Edits to a minibinder against an NlpC/P60 domain-containing protein

The target was an NlpC/P60 domain-containing protein from Alphaproteobacteria.

Target sequence: MTDAAAYVSALIGRPWDRTGLHCGALVQQVQRDLFGRSLPDVMREAPPCDAEGRLERYRVFAEHPAHGDWQQALRPTHGCLVLMRRRSGRPHEHVGVWLALDGGGVLHTDAPHGVVFDSLAQLALRGWLPTWFVPVR

Starting minibinder sequence: SSLRRLLRQLLEAAPDATEKDRDLVEKLRAAYDAGDKAAFREVLEAMRKRYEENPDENRELGRLFSQFDFVARRIERQ

Folding the sequences together gives this model.
């Protein structure tokens, strides 16, 4: 059995990389390694833009083949996906995984800080608003 | 290792910190290099108390301390 706390400890501080360990890649790795779930690839470098040049990353998640395998929940549970947005941003601009460690938190990565495990309070201080997605049984 | 990466980040943030903050960061590094788990925890707790006393002024350091705290709790199990 993989010790989730030890697993997370080994990841914290690893740098964010647009073509490597970006938010989606981290989630794929965590779901595979801790939960035995295989997620399809997500946009790795640049999501499609609308005519105004705005990012459409959230549409990629909404249209992702794995989306039908997940449903929105009111509360986070261990291993659920966390889809995040800015207060005035488009839905689902960022993704992480909720883990029930040290009272619960979100494992995610972004430029400039790299991989972090944030409590909900710390996530809010970074300006992220989360929504929770759990596997469909 | 995660502690070494976090130490690098904290040391990079310290140039604008007070002499006391820099001293604590260097003590943390020294305890880590020596493998002194008790000293490492004591310094980390002192840093946590500084963040808790003035969280707005030390916001970035507070974020790093929480990551250190998570990792450090697992050192005690090794």
């Amino acid at each position: 059995m993989t010790d989730a706390a030890a697993y997370v400890s080994a990841l914290i501080g690893r740098p964010w990389d647009r073509t490597g360990l970006h938010c989606g890649a981290l989630v794929q790795q965590v779901q595979r390694d801790l939960f035995g779930r295989s997620l399809p690839d997500v946009m790795r470098e640049a999501p499609p833009c609308d005519a105004e040049g705005r990012l459409e990353r959230y549409r990629v998640f909404a249209e992702h083949p794995a989306h039908g395998d997940w449903q929105q929940a009111l509360r986070p549970t261990h291993g659920c996906l966390v889809l995040m947005r800015r207060r005035s941003g488009r839905p689902h601009e960022h993704v992480g995984v909720w883990l029930a460690l040290d009272g619960g938190g979100v494992l995610h990565t972004d430029a400039p800080h790299g991989v972090v495990f944030d409590s909900l309070a710390q996530l809010a201080l970074r300006g992220w608003l989360p929504t929770w997605f759990v596997p469909v049984r | 290792s995660s502690l070494r990466r976090l130490l690098r980040q904290l040391l990079e943030a310290a140039p604008d910190a007070t002499e006391k903050d820099r001293d604590l960061v260097e003590k943390l590094r020294a305890a880590y290099d020596a493998g002194d788990k008790a000293a490492f925890r004591e310094v980390l707790e002192a840093m946590r108390k500084r963040y808790e006393e003035n969280p707005d002024e030390n916001r970035e350091l507070g974020r790093l301390f929480s990551q250190f705290d998570f990792v450090a709790r697992r050192i005690e199990r090794q």

All structures and effects on binding described here were computed rather than measured.

Under A46E, G62A and R63T together, the predicted affinity of the binder moved upward. Binder R63, in helix 4, had sat close to target R126, and the neutral threonine that replaced it only grazed target Q122 and R126. Relief of repulsion between positive charges was a plausible cause, although no edit was tested alone. Binder A62 gave up the glycine's faint contact with target Q122, and position 46, in helix 3, had no lasting contact before or after. All three edits were carried forward in the running best.

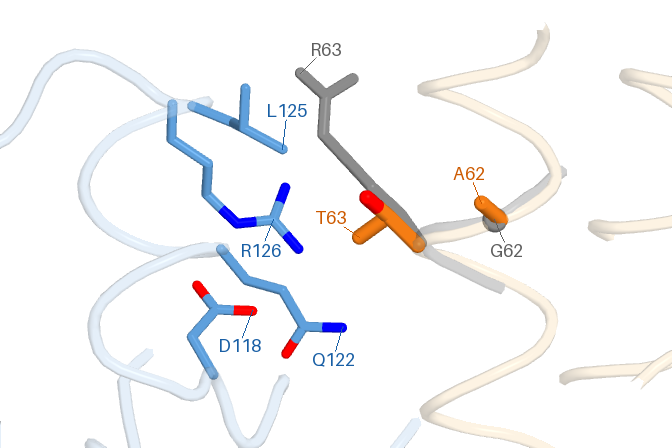
Binder edits R63T and G62A with target D118, Q122, L125 and R126; in close-ups, old side chains are gray, new ones orange and target residues blue. Here and below, any dashes link polar atoms that lie close in one sampled model; a bond that most other predictions lack is treated as absent in the text.

The binder was altered by R5K, in helix 1, and its predicted grip on the target loosened. The arginine had hydrogen-bonded to the backbone of target A10 and lain against target R14 despite their like charges. Lysine merely brushed target G13, and binder S2 also lost its hydrogen bond to the target A10 backbone. Because the charge was preserved, the loss probably reflected arginine's reach and its flat, hydrogen-bonding guanidinium group. Binder R5 was retained.

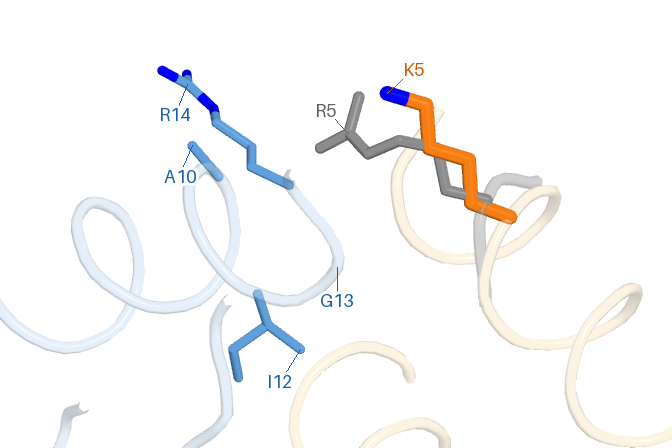
Binder edit R5K with target A10, I12, G13 and R14.

The modelled engagement of the R5A, Q67Y and F70W mutant with the target faded sharply. In helix 4 of the running best, F70 rested among target V8, I12, L101, D102 and F117, a mostly hydrophobic patch. Binder Q67 lay against target V116 and F117 and hydrogen-bonded to the latter's backbone. The mutant could not be placed reliably, so its contacts were unknown. The larger rings may have fitted poorly, and alanine could not supply arginine's side-chain interactions. None of the edits was kept.

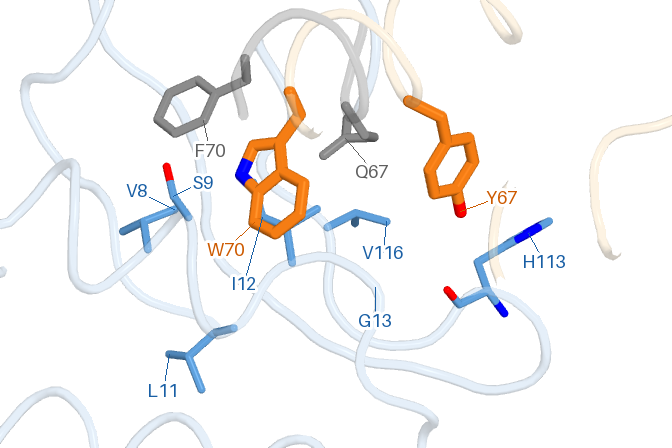
Binder edits F70W and Q67Y, overlaid on the earlier pose, with target V8, S9, I12, H113 and V116.

Relative to the running best, R5D, Q67V and F70W made the predicted interaction far weaker. No dependable bound structure emerged. Aspartate reversed the charge at binder position 5, valine shortened the side chain that had met target V116 and F117, and tryptophan again enlarged the ring at the hydrophobic patch. F70W was shared with the previous mutant, but both had also lost binder R5 and Q67, so the cause stayed open. The mutant was discarded.

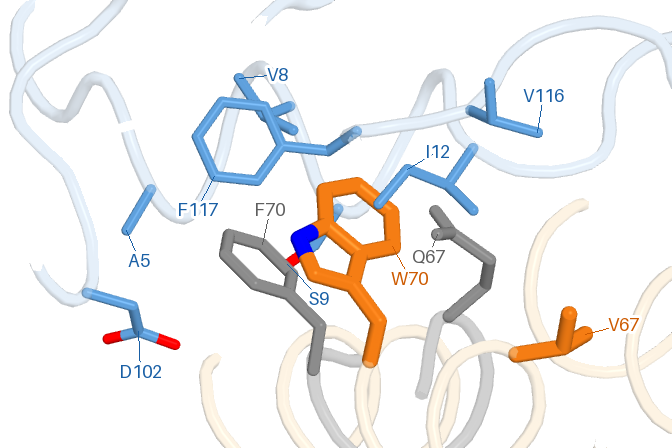
Binder edits F70W and Q67V, overlaid on the earlier pose, with target V8, I12, D102, V116 and F117.

S2E, T63N and F70Y greatly weakened predicted binding. Binder S2 had hydrogen-bonded to the target backbone at S9, A10 and I12, whereas binder T63 had made only glancing contact. The new contacts could not be established. Glutamate lacks serine's hydroxyl donor, and tyrosine would bring a hydroxyl into largely nonpolar surroundings, so either might have contributed, as might the asparagine. The running best was unchanged.

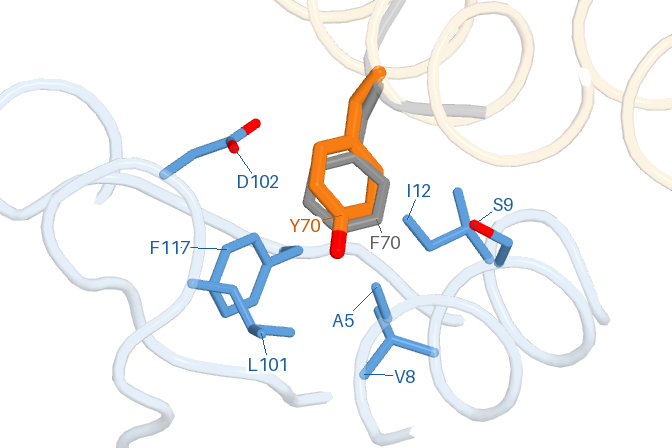
Binder edit F70Y, overlaid on the earlier pose, with target V8, I12, L101, D102 and F117.

Under Q9Y, R59D and F70M, the computed affinity moved steeply downward. Binder Q9 had skimmed target G13 and H113, and binder R59, in helix 4, had leaned on target L125. The mutant had no trustworthy position on the target. Methionine is hydrophobic but lacks phenylalanine's rigid, flat face, and aspartate offers a leucine less aliphatic surface than arginine does. These possible costs could not be separated, and the edits were dropped.

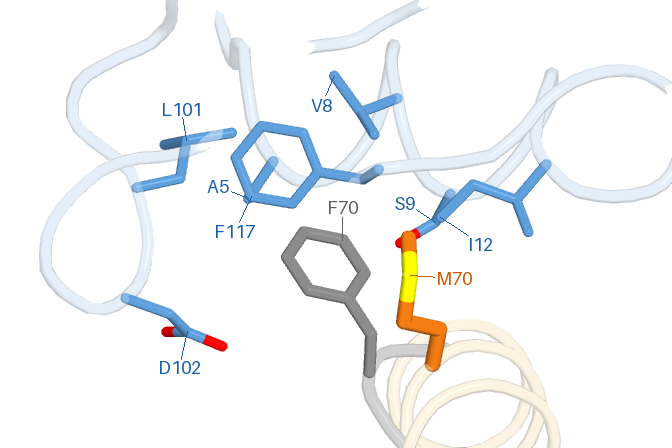
Binder edit F70M, overlaid on the earlier pose, with target V8, I12, L101, D102 and F117.

The binder was altered by F70H alone, and its predicted grip loosened drastically. This single edit was enough to leave the bound arrangement uncertain. Histidine keeps an aromatic ring but is smaller and more polar, which suggested that target V8, I12, L101 and F117 needed a nonpolar partner and that a ring was insufficient in itself. Binder F70 was retained.

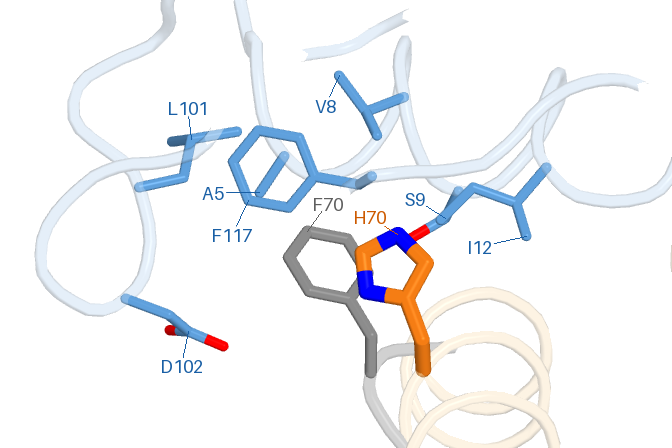
Binder edit F70H, overlaid on the earlier pose, with target V8, I12, L101, D102 and F117.

The modelled engagement of the Q9S, F70K and V71Q mutant fell away steeply. Binder V71 had sat against target S9 and I12, beside binder F70, while binder Q9 had been peripheral. No reliable complex was obtained. Replacing adjacent nonpolar side chains with a charge and an amide probably made this face of helix 4 costly to bury, though the edits were not separated. None was carried forward.

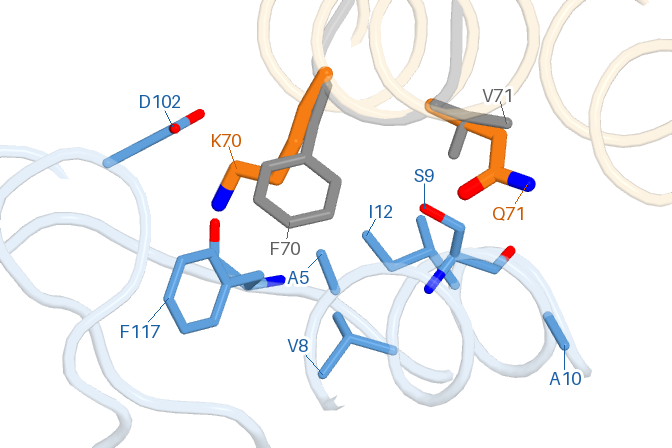
Binder edits F70K and V71Q, overlaid on the earlier pose, with target V8, S9, I12 and F117.

Relative to the running best, L10R made the predicted interaction far stronger. The leucine, in helix 1, had no persistent target contact, and the arginine only grazed target H113, too little to explain the gain directly. Contacts shifted elsewhere, however. Binder S2 settled against target S9 while losing its hydrogen bonds to the backbone of target A10 and I12. Binder R5 gained a hydrogen bond to the target S9 backbone and no longer sat near the like charge of target R14, and binder Y51 met target L125. The benefit may therefore have come from a reseating of the binder. L10R joined the running best.

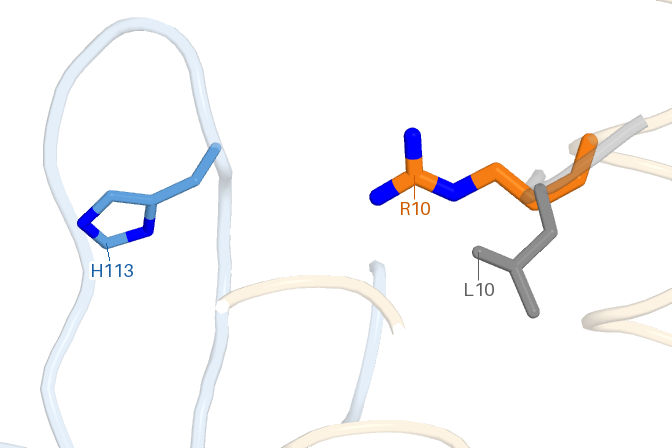
Binder edit L10R with target H113, the old binder overlaid on the new pose.

R74V weakened predicted binding. Binder R74, in helix 4, had formed a salt bridge with target D102 and lain against target A5. Valine touched target A5 and S9 but could not pair with the carboxylate. The contact of binder S2 with target S9 and a hydrogen bond from binder S66 to target D118 also disappeared. The new contact apparently did not repay these losses, and the edit was rejected.

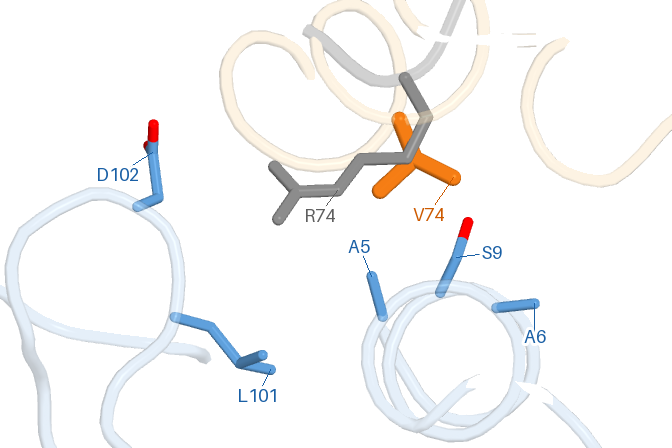
Binder edit R74V with target A5, A6, S9, L101 and D102.

Under Y51I, the computed affinity moved downward. The tyrosine, in helix 3, had rested on target L125, whereas isoleucine made no sustained contact, and binder S66 lost a hydrogen bond to the backbone of target F117. Although isoleucine is chemically suited to a leucine partner, it was probably too short to bridge the gap. Binder Y51 stayed.

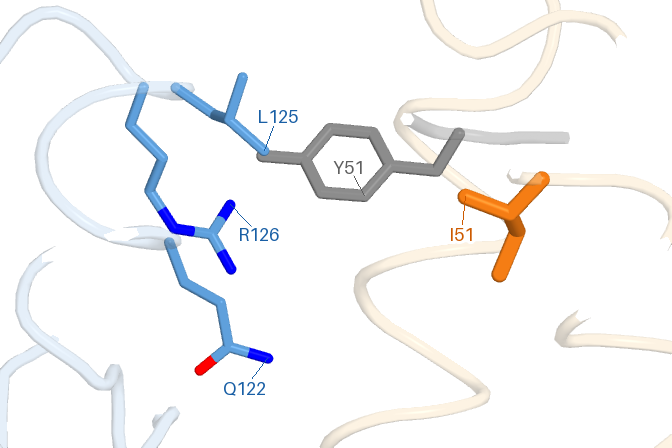
Binder edit Y51I with target Q122, L125 and R126.

The binder was altered by Q9T, in helix 1, and its predicted grip stayed about as it was. The glutamine's hydrogen bond to the backbone of target G13 gave way to contact between threonine and target P15. Binder R10 took up a bond to that backbone, and binder A14 also met target P15. Against this, hydrogen bonds from binder S2 to target S9 and from binder S66 to target D118 were lost, and binder R5 again neared target R14. Gains and losses seemed to cancel, and the edit was not adopted.

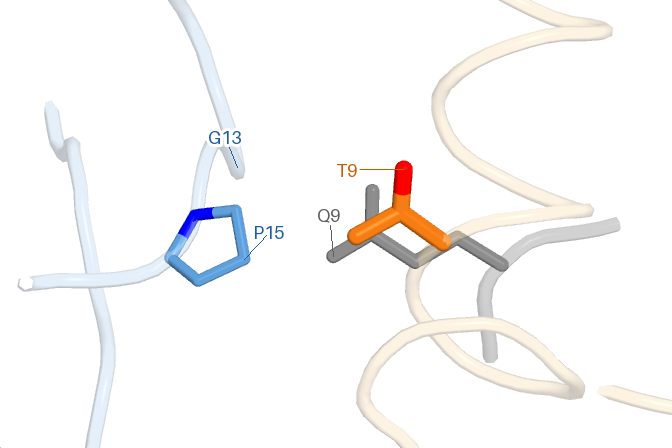
Binder edit Q9T with target G13 and P15.

The R74F mutant's engagement with the target was predicted to fade. Phenylalanine lay across target A5, A6 and S9, but the salt bridge to target D102 was gone. Both a small and a large hydrophobic replacement had now fallen short, which pointed to charge pairing as the more valuable role of this position. Binder R74 was kept.

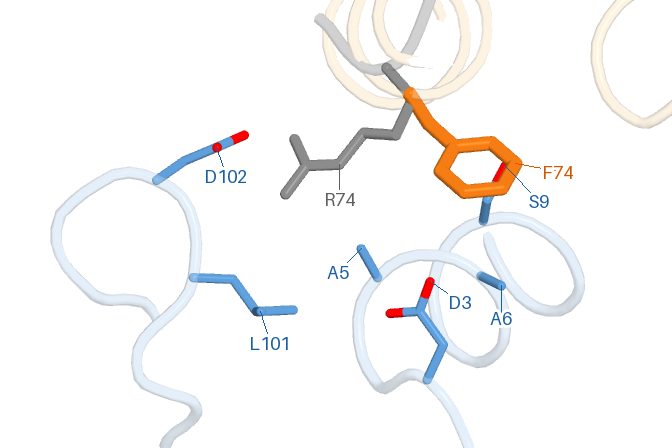
Binder edit R74F with target A5, A6, S9 and D102.

Relative to the running best, R10K, R59M and F70R made the modelled interaction much weaker. Binder R10 and R59 had touched the target only lightly, whereas binder F70 had nestled among target V8, S9, I12, L101 and F117. The mutant's placement was unresolved. A charged group in that patch was a likely liability, though the other edits could have contributed. All were discarded.

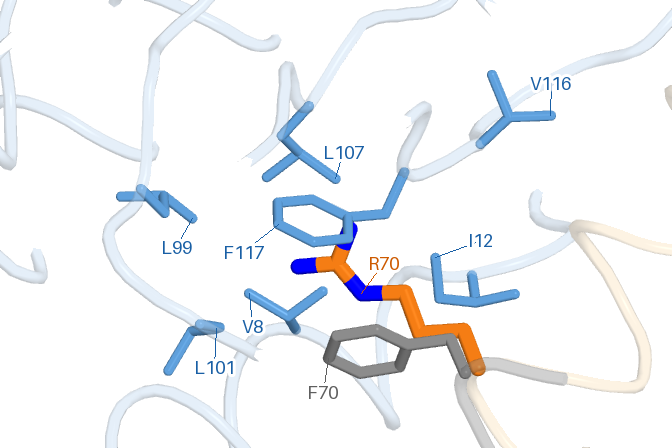
Binder edit F70R, overlaid on the earlier pose, with target V8, I12, L101, V116 and F117.

R29E, T63R and F70Y severely weakened predicted binding. Binder R29, in helix 2, had no regular target contact, but binder T63 by now lay against target H113 and hydrogen-bonded to target R126. No credible complex was available for comparison. Arginine may have restored the repulsion with target R126, and tyrosine again added polarity at the hydrophobic patch. The running best stood.

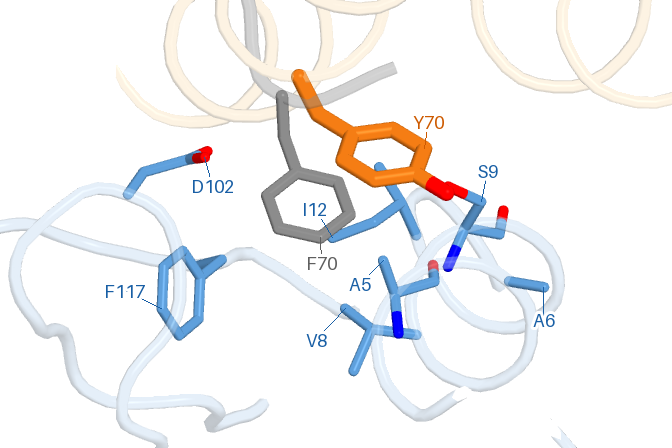
Binder edit F70Y, overlaid on the earlier pose, with target V8, S9, I12, D102 and F117.

Under L6F, the predicted affinity declined. Binder L6, in helix 1, had fitted against target I12, but the larger phenylalanine only skimmed target S9 and I12. Binder S2 and R5 lost their hydrogen bonds to the target S9 backbone, and the serine also lost its close fit there. The rigid ring may have kept the helix from seating well. The edit was not kept.

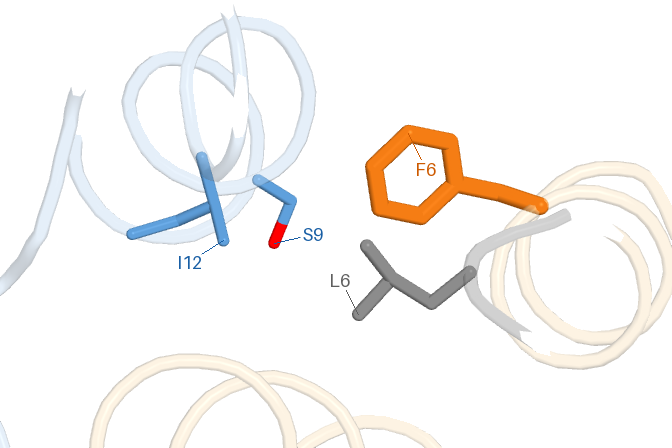
Binder edit L6F with target S9 and I12, the old binder overlaid on the new pose.

The binder was altered by P15K, in helix 1, and its predicted grip tightened. Neither proline nor lysine held a stable target contact, so the effect was presumably indirect, perhaps through release of proline's backbone constraint. Binder L6 gained contact with target S9, and binder R10 formed hydrogen bonds to the backbone of target S9 and I12. Binder S2 and R5 lost the same interactions as under L6F, suggesting that these were dispensable when others replaced them. P15K entered the running best.

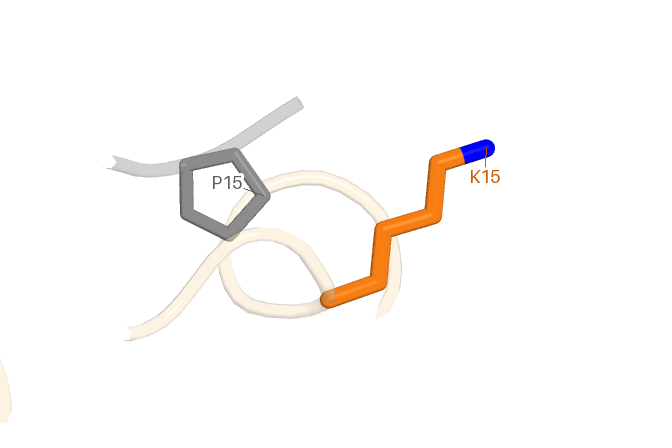
Binder edit P15K, the old binder overlaid on the new pose, with no target residue near enough to draw.

The K37A mutant's modelled engagement with the target diminished. Position 37, in helix 3, made no consistent contact with either side chain. A hydrogen bond from binder S66 to target R126 was lost, but the contacts did not explain how this remote edit acted. Binder K37 was retained.

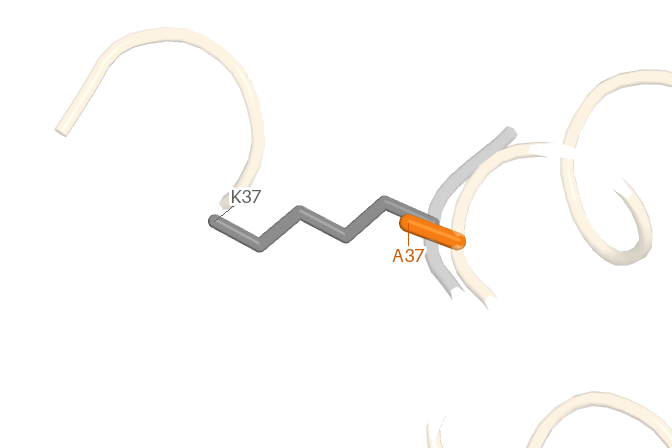
Binder edit K37A, with no target residue near enough to draw.

Relative to the running best, I75L made the predicted interaction neither appreciably stronger nor weaker. Neither side chain at this helix 4 position kept contact with the target, consistent with a conservative exchange outside the interface. The edit was not adopted.

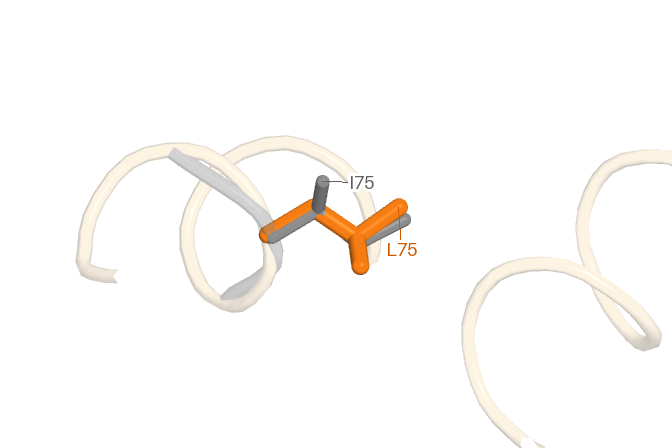
Binder edit I75L, with no target residue near enough to draw.

The best design overall carried L10R, P15K, A46E, G62A and R63T. It was predicted to bind far better than the starting design, and its interface was modelled with confidence.

Final sequence: SSLRRLLRQRLEAAKDATEKDRDLVEKLRAAYDAGDKAAFREVLEEMRKRYEENPDENRELATLFSQFDFVARRIERQ

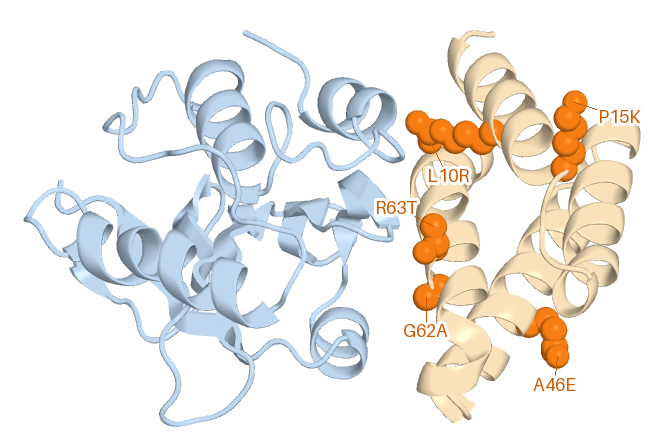
The whole final complex, with the target pale blue, the binder pale orange and side chains that differ from the start as orange spheres.

The predictions favored, above all, phenylalanine at binder position 70, set against target A5, V8, S9, I12, L101 and F117. Every mutant lacking it fared far worse, although only histidine was tested alone. Nearby, they favored positive charge facing target D102, which formed salt bridges with binder R74 and R77 in the final model. In helix 1, they preferred leucine at position 6 and arginine at position 10, the latter bonding to the backbone of target S9 and I12. A long aromatic side chain at binder position 51 suited target L125, while the small polar binder residues T63 and S66 met target H113 and R126, respectively. The predictions argued against polarity at binder position 70, hydrophobic replacements at 74, a bulky ring at 6 and, less certainly, positive charge at 63. Away from the interface, they favored lysine at binder positions 15 and 37, for reasons that direct contacts did not reveal.